# Shaping a minibinder for a CoA-binding domain protein

The target is a CoA-binding domain-containing protein from Deinococci, possibly a single domain of it.

Target sequence: MNDQELRAYLSQAKTIAVLGAHKDPSRPAHYVPRYLREQGYRVLPVNPRFQGEELFGEEAVASLLDLKEPVDILDVFRPPSALMDHLPEVLALRPGLVWLQSGIRHPEFEKALKEAGIPVVADRCLMVEHKRLFRGPLPL

Starting binder, 63 residues: QSADERELARIMKMKNKSKQIRALKRLYLKIRRRQRRRGSSTESEERVLPQILRDFIRVAERN

Modelled complex:
Amino acid sequence: MNDQELRAYLSQAKTIAVLGAHKDPSRPAHYVPRYLREQGYRVLPVNPRFQGEELFGEEAVASLLDLKEPVDILDVFRPPSALMDHLPEVLALRPGLVWLQSGIRHPEFEKALKEAGIPVVADRCLMVEHKRLFRGPLPL
Amino acid sequence: QSADERELARIMKMKNKSKQIRALKRLYLKIRRRQRRRGSSTESEERVLPQILRDFIRVAERN
Repeated sequence: MNDQELRAYLSQAKTIAVLGAHKDPSRPAHYVPRYLREQGYRVLPVNPRFQGEELFGEEAVASLLDLKEPVDILDVFRPPSALMDHLPEVLALRPGLVWLQSGIRHPEFEKALKEAGIPVVADRCLMVEHKRLFRGPLPL
Repeated sequence: QSADERELARIMKMKNKSKQIRALKRLYLKIRRRQRRRGSSTESEERVLPQILRDFIRVAERN
């Protein structure tokens, strides 16, 4: 996916679900969603460990199946070994784009999503890419 | 017909959507855990897993 396509997805998106969101501020699974909230996205935390707790202004749910609204971007902070176990839920959710964070790739998972017509970005930090695409070149 | 395929057929006869979704997810995860322990996939598992995914989607999309 090229920068023009990424910019289009990020500028049109309103709702980002975060699979594997964490409440520890030192983790990327916390500070990346916090950044996205600060940019104006509605950020929906998904983690059974934190079900019922408030994160990023929303109540965390246990499963993608518990989400009650369309999701523009699914931001994934789960280890590669867990991805295929999530595949039914991701297919049922049908997000506009699946984003696998830094260090996360799984060729079979990515293939399954592409075959279902769901675009995938892998092994990139959404916060870093958002800053690059919408803040312009330094220095400012 | 494998034991997994018979279980899938049983699940698809259920009338309660929530129970059906949970059973489909449970069967999917059971097969996946078995594959990980064994380190390989059987022909039956390769046949049944795509069927489970399609059925899960159909049930999840029902109103």

The site on the target is mostly helical. Nonpolar Leu65, Met84, Leu87, Pro88, Leu91 and Ala92 lie alongside acidic Asp66, Asp85 and Glu89, and the binder meets them with its second and third helices. Effects on binding are read from computed models of the complex, so neither structures nor outcomes are measured. Each variant is built from and compared with the incumbent, the best design so far.

## Lys25Val/Glu46Lys

The binder's Lys25, in helix 2, forms a salt bridge with target Glu89, while Glu46, in helix 3, has no lasting contact. What happens when they become valine and lysine?

The pair is expected to hurt binding. Val25 only grazes the target and Lys46 stays unengaged. The lost salt bridge may contribute, though the changes are not tested separately.

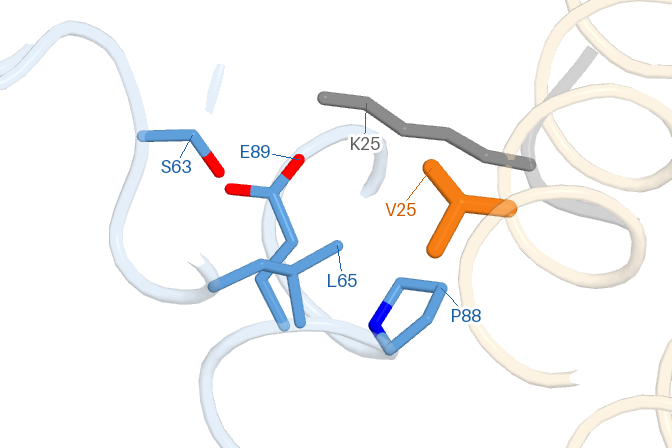
Lys25Val near target Leu65, Pro88 and Glu89, with the old side chain gray, the new one orange and target residues blue. Here and below, any dashes link polar atoms that lie close in one sampled model; only those that persist from model to model count as bonds in the text.

## Lys25His

Suppose histidine alone replaces the lysine that pairs with target Glu89. How does the design fare?

This is predicted to boost binding, and the variant becomes the incumbent. His25 lies against target Pro88 and Glu89 and hydrogen-bonds to the Asp85 backbone. The binder's Arg22 also reaches target Leu65 and Asp66, but it does so in the previous variant too, so the ring's fit seems the likelier explanation.

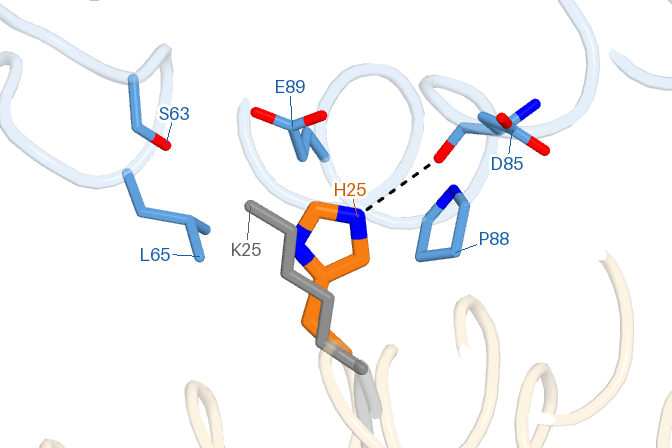
Lys25His with target Leu65, Asp85, Pro88 and Glu89.

## Ile21Tyr

Ile21, in the binder's helix 2, rests on target Leu65. Can tyrosine do that job?

It is expected to hurt binding badly. Tyr21 still meets Leu65, but the binder's His25 loses its hydrogen bond. The larger ring may nudge the helix, although the contacts hardly explain so large a drop.

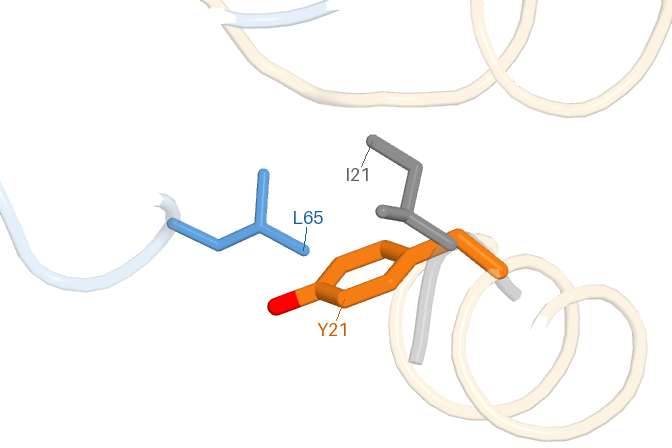
Ile21Tyr beside target Leu65.

## Arg22Glu/Leu29Tyr

On binder helix 2, Arg22 touches target Leu65 and pairs with Asp66, while Leu29 leans on target Asp85. What do glutamate and tyrosine bring?

They are predicted to diminish binding sharply, and the binder can no longer be placed reliably. Repulsion between Glu22 and target Asp66 is plausible, but the tyrosine may share the blame.

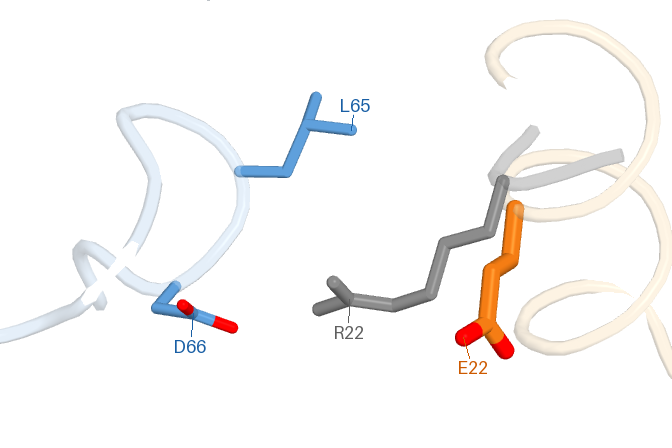
Arg22Glu, laid onto the incumbent's pose, with target Leu65 and Asp66.

## Phe56Arg

From binder helix 3, Phe56 spans target Leu65, Pru88, Glu89 and Ala92. Does arginine suit this neighborhood?

The change is expected to hurt greatly, leaving the docking uncertain. Despite the nearby glutamate, a charge probably fits poorly on this largely nonpolar patch.

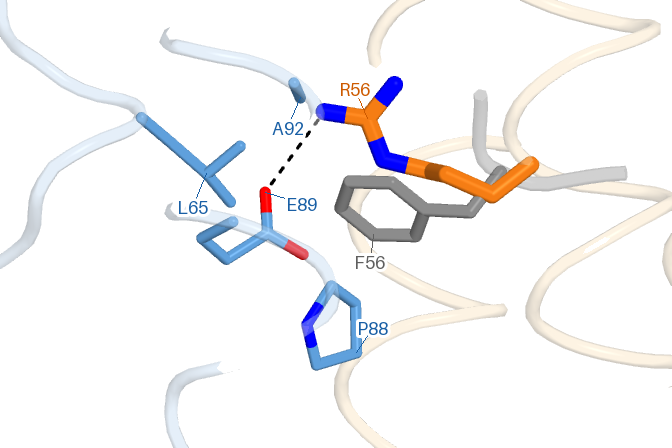
Phe56Arg among target Leu65, Pro88, Glu89 and Ala92.

## Gln20Thr/His25Val

In binder helix 2, Gln20 has no regular partner, whereas His25 engages target Asp85, Pro88 and Glu89. What if they become threonine and valine?

Together they are predicted to diminish binding substantially. Thr20 remains unengaged, and Val25 merely brushes the surface. Valine lacks histidine's flat ring and hydrogen-bonding nitrogens, a possible cause that this pair cannot isolate.

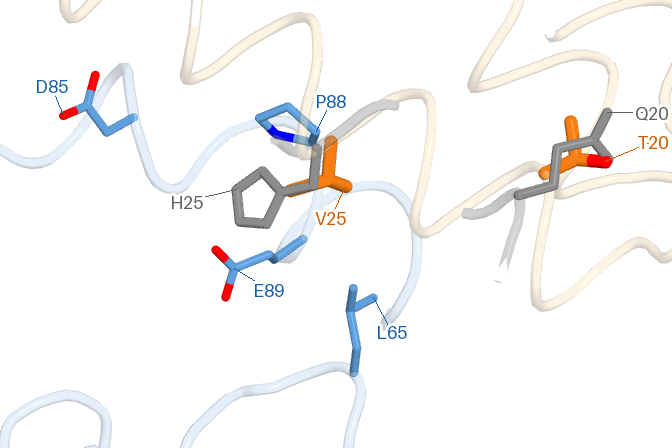
Gln20Thr/His25Val with target Leu65, Asp85, Pro88 and Glu89.

## Ala60Leu

Ala60, late in binder helix 3, sits against target Ala92. Does a larger nonpolar side chain matter?

Predicted binding stays about level, so alanine remains. Leu60 finds the same partner and no other. The binder's His25 loses its hydrogen bond while gaining target Leu65, which suggests that this bond alone is not decisive.

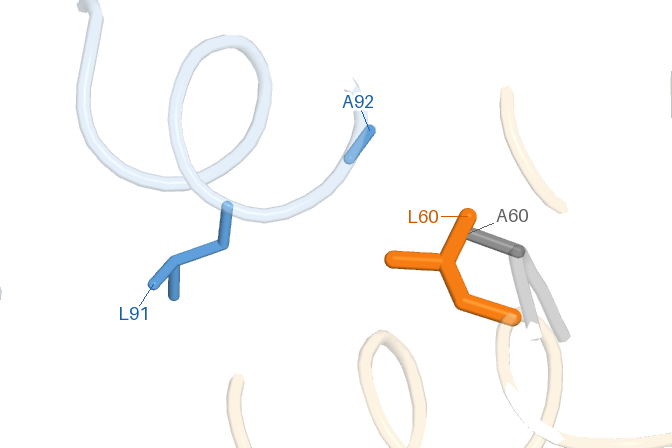
Ala60Leu beside target Leu91 and Ala92.

## Arg32Gln/Arg36Phe

Both arginines, on binder helix 2, form salt bridges with target Asp85, and Arg32 also contacts target Met84. How do glutamine and phenylalanine compare?

They are expected to hurt severely. Gln32 scarcely reaches Met84, and Phe36 finds no steady partner. Removing the positive charges around Asp85 is the likely cost.

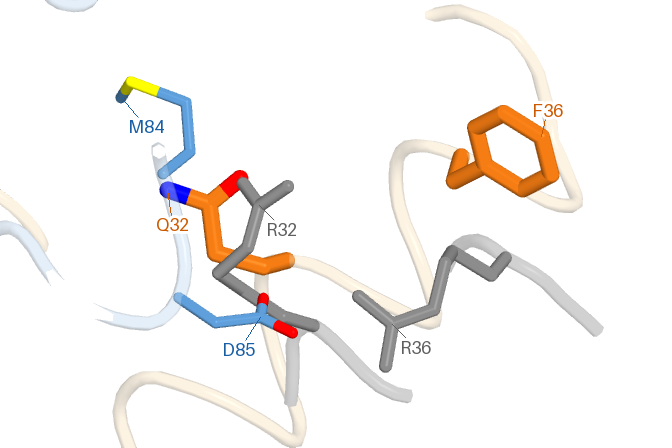
Arg32Gln/Arg36Phe with target Met84 and Asp85.

## Leu53Tyr

Leu53, in binder helix 3, lies against target Pro88. What does tyrosine do here?

It is predicted to diminish binding markedly. Tyr53 adds target Leu87, but the binder's His25 comes away from Pro88. Perhaps the bulky ring alters how the helices sit.

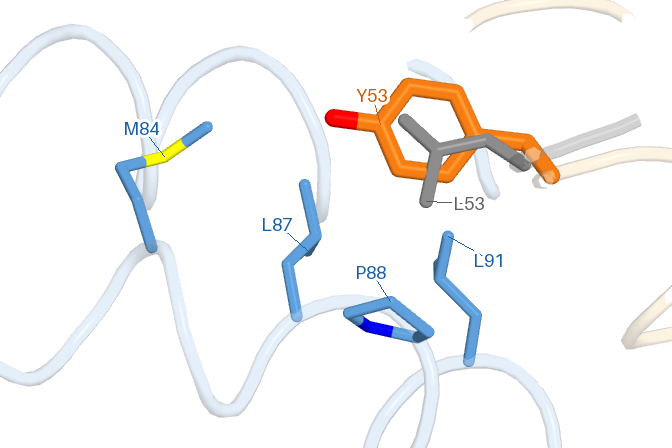
Leu53Tyr near target Met84, Leu87, Pro88 and Leu91.

## Ile57Met

One turn along, the binder's Ile57 touches target Leu91. Does flexible methionine make a difference?

Little change in binding is expected, and isoleucine stays. Met57 keeps the Leu91 contact, so either nonpolar side chain appears adequate.

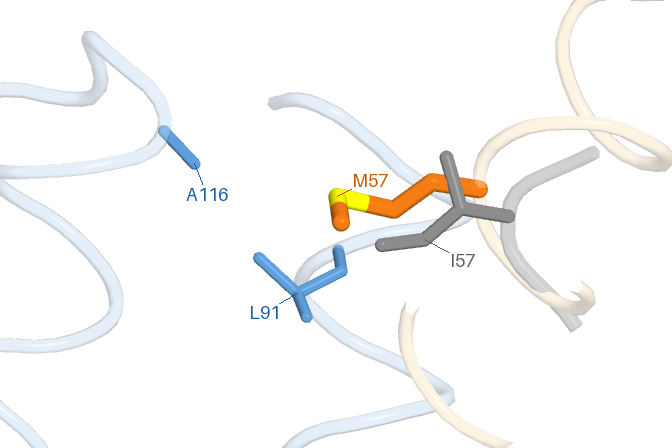
Ile57Met with target Leu91 and Ala116.

## Phe56Lys

Return to the binder's Phe56, lying across target Leu65, Pru88, Glu89 and Ala92. What about lysine?

Lysine is expected to hurt greatly, and no dependable binding arrangement emerges. As with arginine, burying a charge against nonpolar residues is probably too costly.

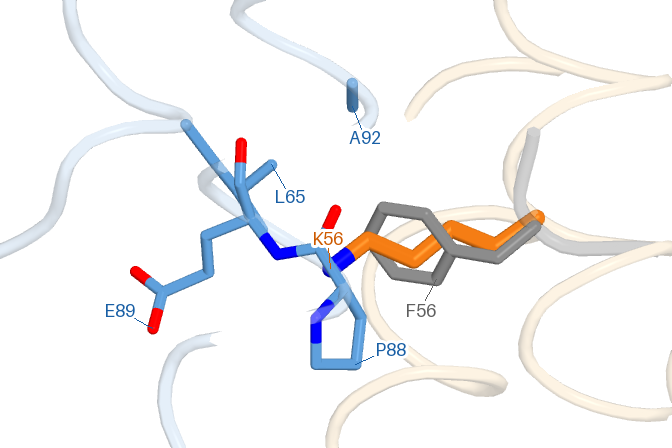
Phe56Lys, laid onto the incumbent's pose, with target Leu65, Pro88, Glu89 and Ala92.

## His25Val/Tyr28Trp

In binder helix 2, His25 and Tyr28 hydrogen-bond to the target backbone at Asp85 and Met84 respectively, and both touch Pro88. Can valine and tryptophan stand in?

The pair is predicted to diminish binding. Trp28 preserves the bond to Met84, while Val25 touches target Leu65 and Glu89 without bonding. The binder's Leu53 and Ala60 lose their contacts, hinting at a shift in helix 3 that cannot be assigned to either change.

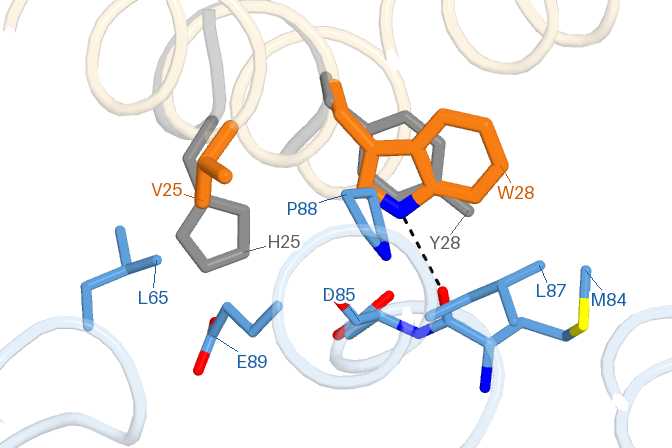
His25Val/Tyr28Trp with target Leu65, Met84, Asp85, Pro88 and Glu89.

## Ile21Glu/Arg32Tyr

The binder's Ile21 covers target Leu65, and its Arg32 engages target Met84 and Asp85. What follows from glutamate and tyrosine?

This combination is expected to hurt badly. Glu21 hardly reaches Leu65, and Tyr32 keeps only Met84. The binder's Arg33 now pairs with Asp85, apparently without making up for these losses.

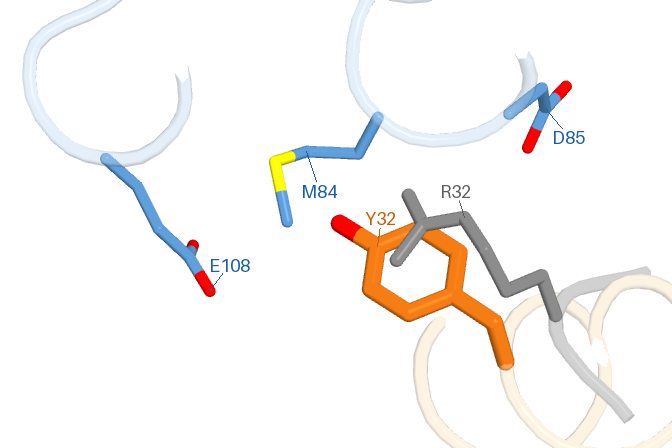
Arg32Tyr near target Met84, Asp85 and Glu108.

## Arg22Thr/Ala60Leu

The binder's Arg22 meets target Leu65 and Asp66, and its Ala60 meets target Ala92. Where do threonine and leucine lead?

They are predicted to diminish binding. Leu60 keeps Ala92, but Thr22 has no stable contact and neighboring Ile21 leaves Leu65. Since Ala60Leu alone is about neutral, losing the arginine is the probable cause.

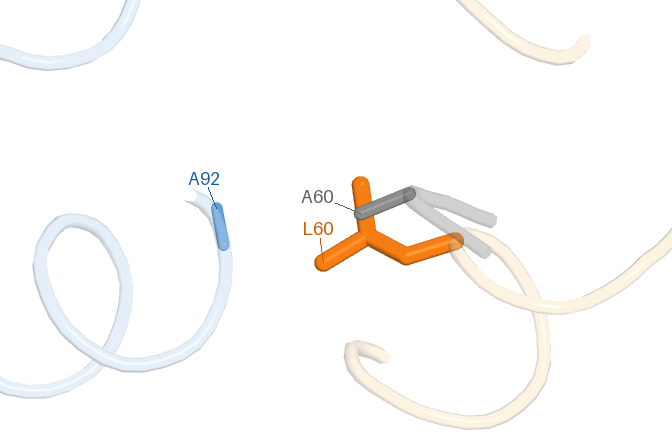
Ala60Leu against target Ala92.

## Ile21Tyr/Phe56Trp

The binder's Ile21 and Phe56 share target Leu65, with Phe56 also covering target Pro88, Glu89 and Ala92. What if both grow, to tyrosine and tryptophan?

The pair is expected to hurt severely, with no trustworthy placement of the binder. Crowding is possible, but Ile21Tyr is already very costly alone, so tryptophan cannot be judged.

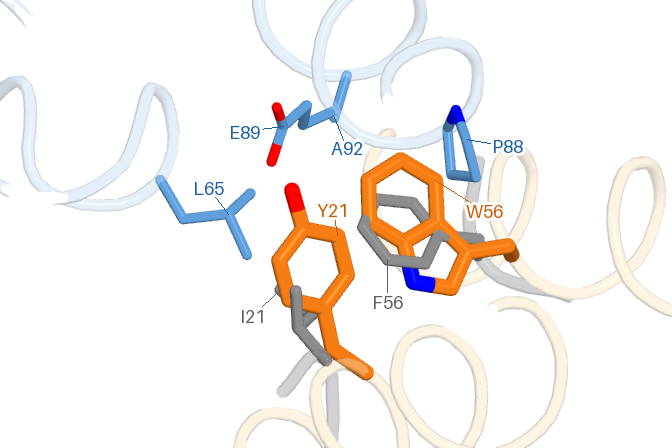
Ile21Tyr/Phe56Trp with target Leu65, Pro88, Glu89 and Ala92.

## Phe56Ile/Glu61Arg

In binder helix 3, Phe56 stretches from target Leu65 to Ala92, while Glu61 has no consistent contact. How do isoleucine and arginine fare?

They are predicted to boost binding strongly, giving a new incumbent. Ile56 nestles against target Pro88, Leu91 and Ala92, and the binder's Leu53 regains Leu91. A smaller side chain may seat the helix better. Arg61 lies near the similarly charged target Arg94, which offers no obvious benefit, but neither change can be credited alone.

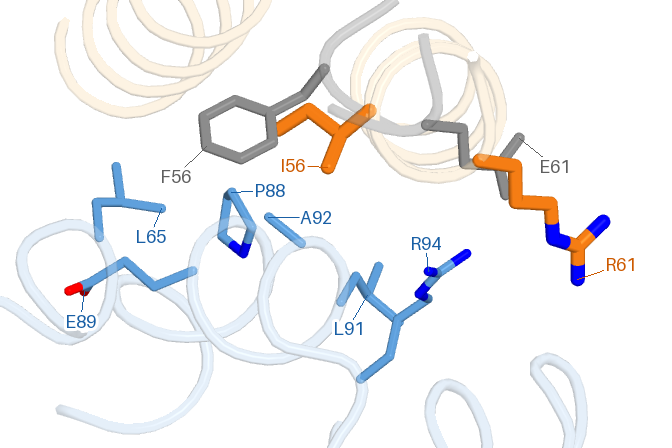
Phe56Ile/Glu61Arg with target Pro88, Leu91, Ala92 and Arg94.

## Ile56Leu

The binder's Ile56 now rests on target Pro88, Leu91 and Ala92. Does its isomer leucine behave differently?

Binding is expected to be much the same, so isoleucine stays. Leu56 keeps those partners, suggesting that size and nonpolar character matter more than branching.

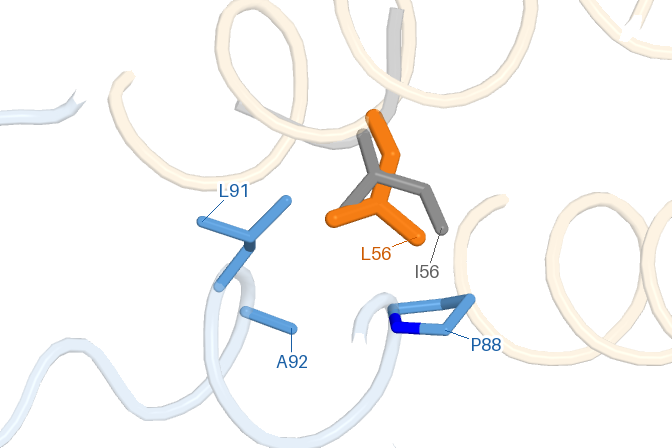
Ile56Leu with target Pro88, Leu91 and Ala92.

## The resulting design

The best design overall carries Lys25His/Phe56Ile/Glu61Arg. Its interface is confidently modelled, and it is predicted to bind far better than the start.

Final sequence: QSADERELARIMKMKNKSKQIRALHRLYLKIRRRQRRRGSSTESEERVLPQILRDIIRVARRN

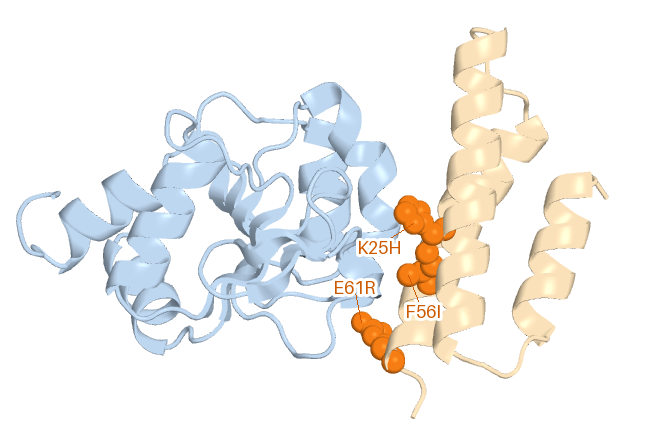
The whole final complex, with the target pale blue, the binder pale orange and side chains that differ from the start as orange spheres.

What does this target want from a binder? Along helix 2, the predictions favor positive charges facing its acids: Arg22 at target Asp66, and Arg32 and Arg36 at target Asp85. Between them, they favor rings that can both pack and hydrogen-bond, with His25 and Tyr28 touching target Pro88 and the nearby backbone. Aliphatic Ile21 suits target Leu65.

Along helix 3, they favor moderately sized nonpolar side chains at binder positions 53, 56 and 57, covering target Leu87, Pro88, Leu91 and Ala92, with alanine sufficient at binder position 60. They argue against a positive charge at 56, tyrosine at 21 or 53 and, from paired changes only, valine at 25 or removal of the salt-bridging arginines.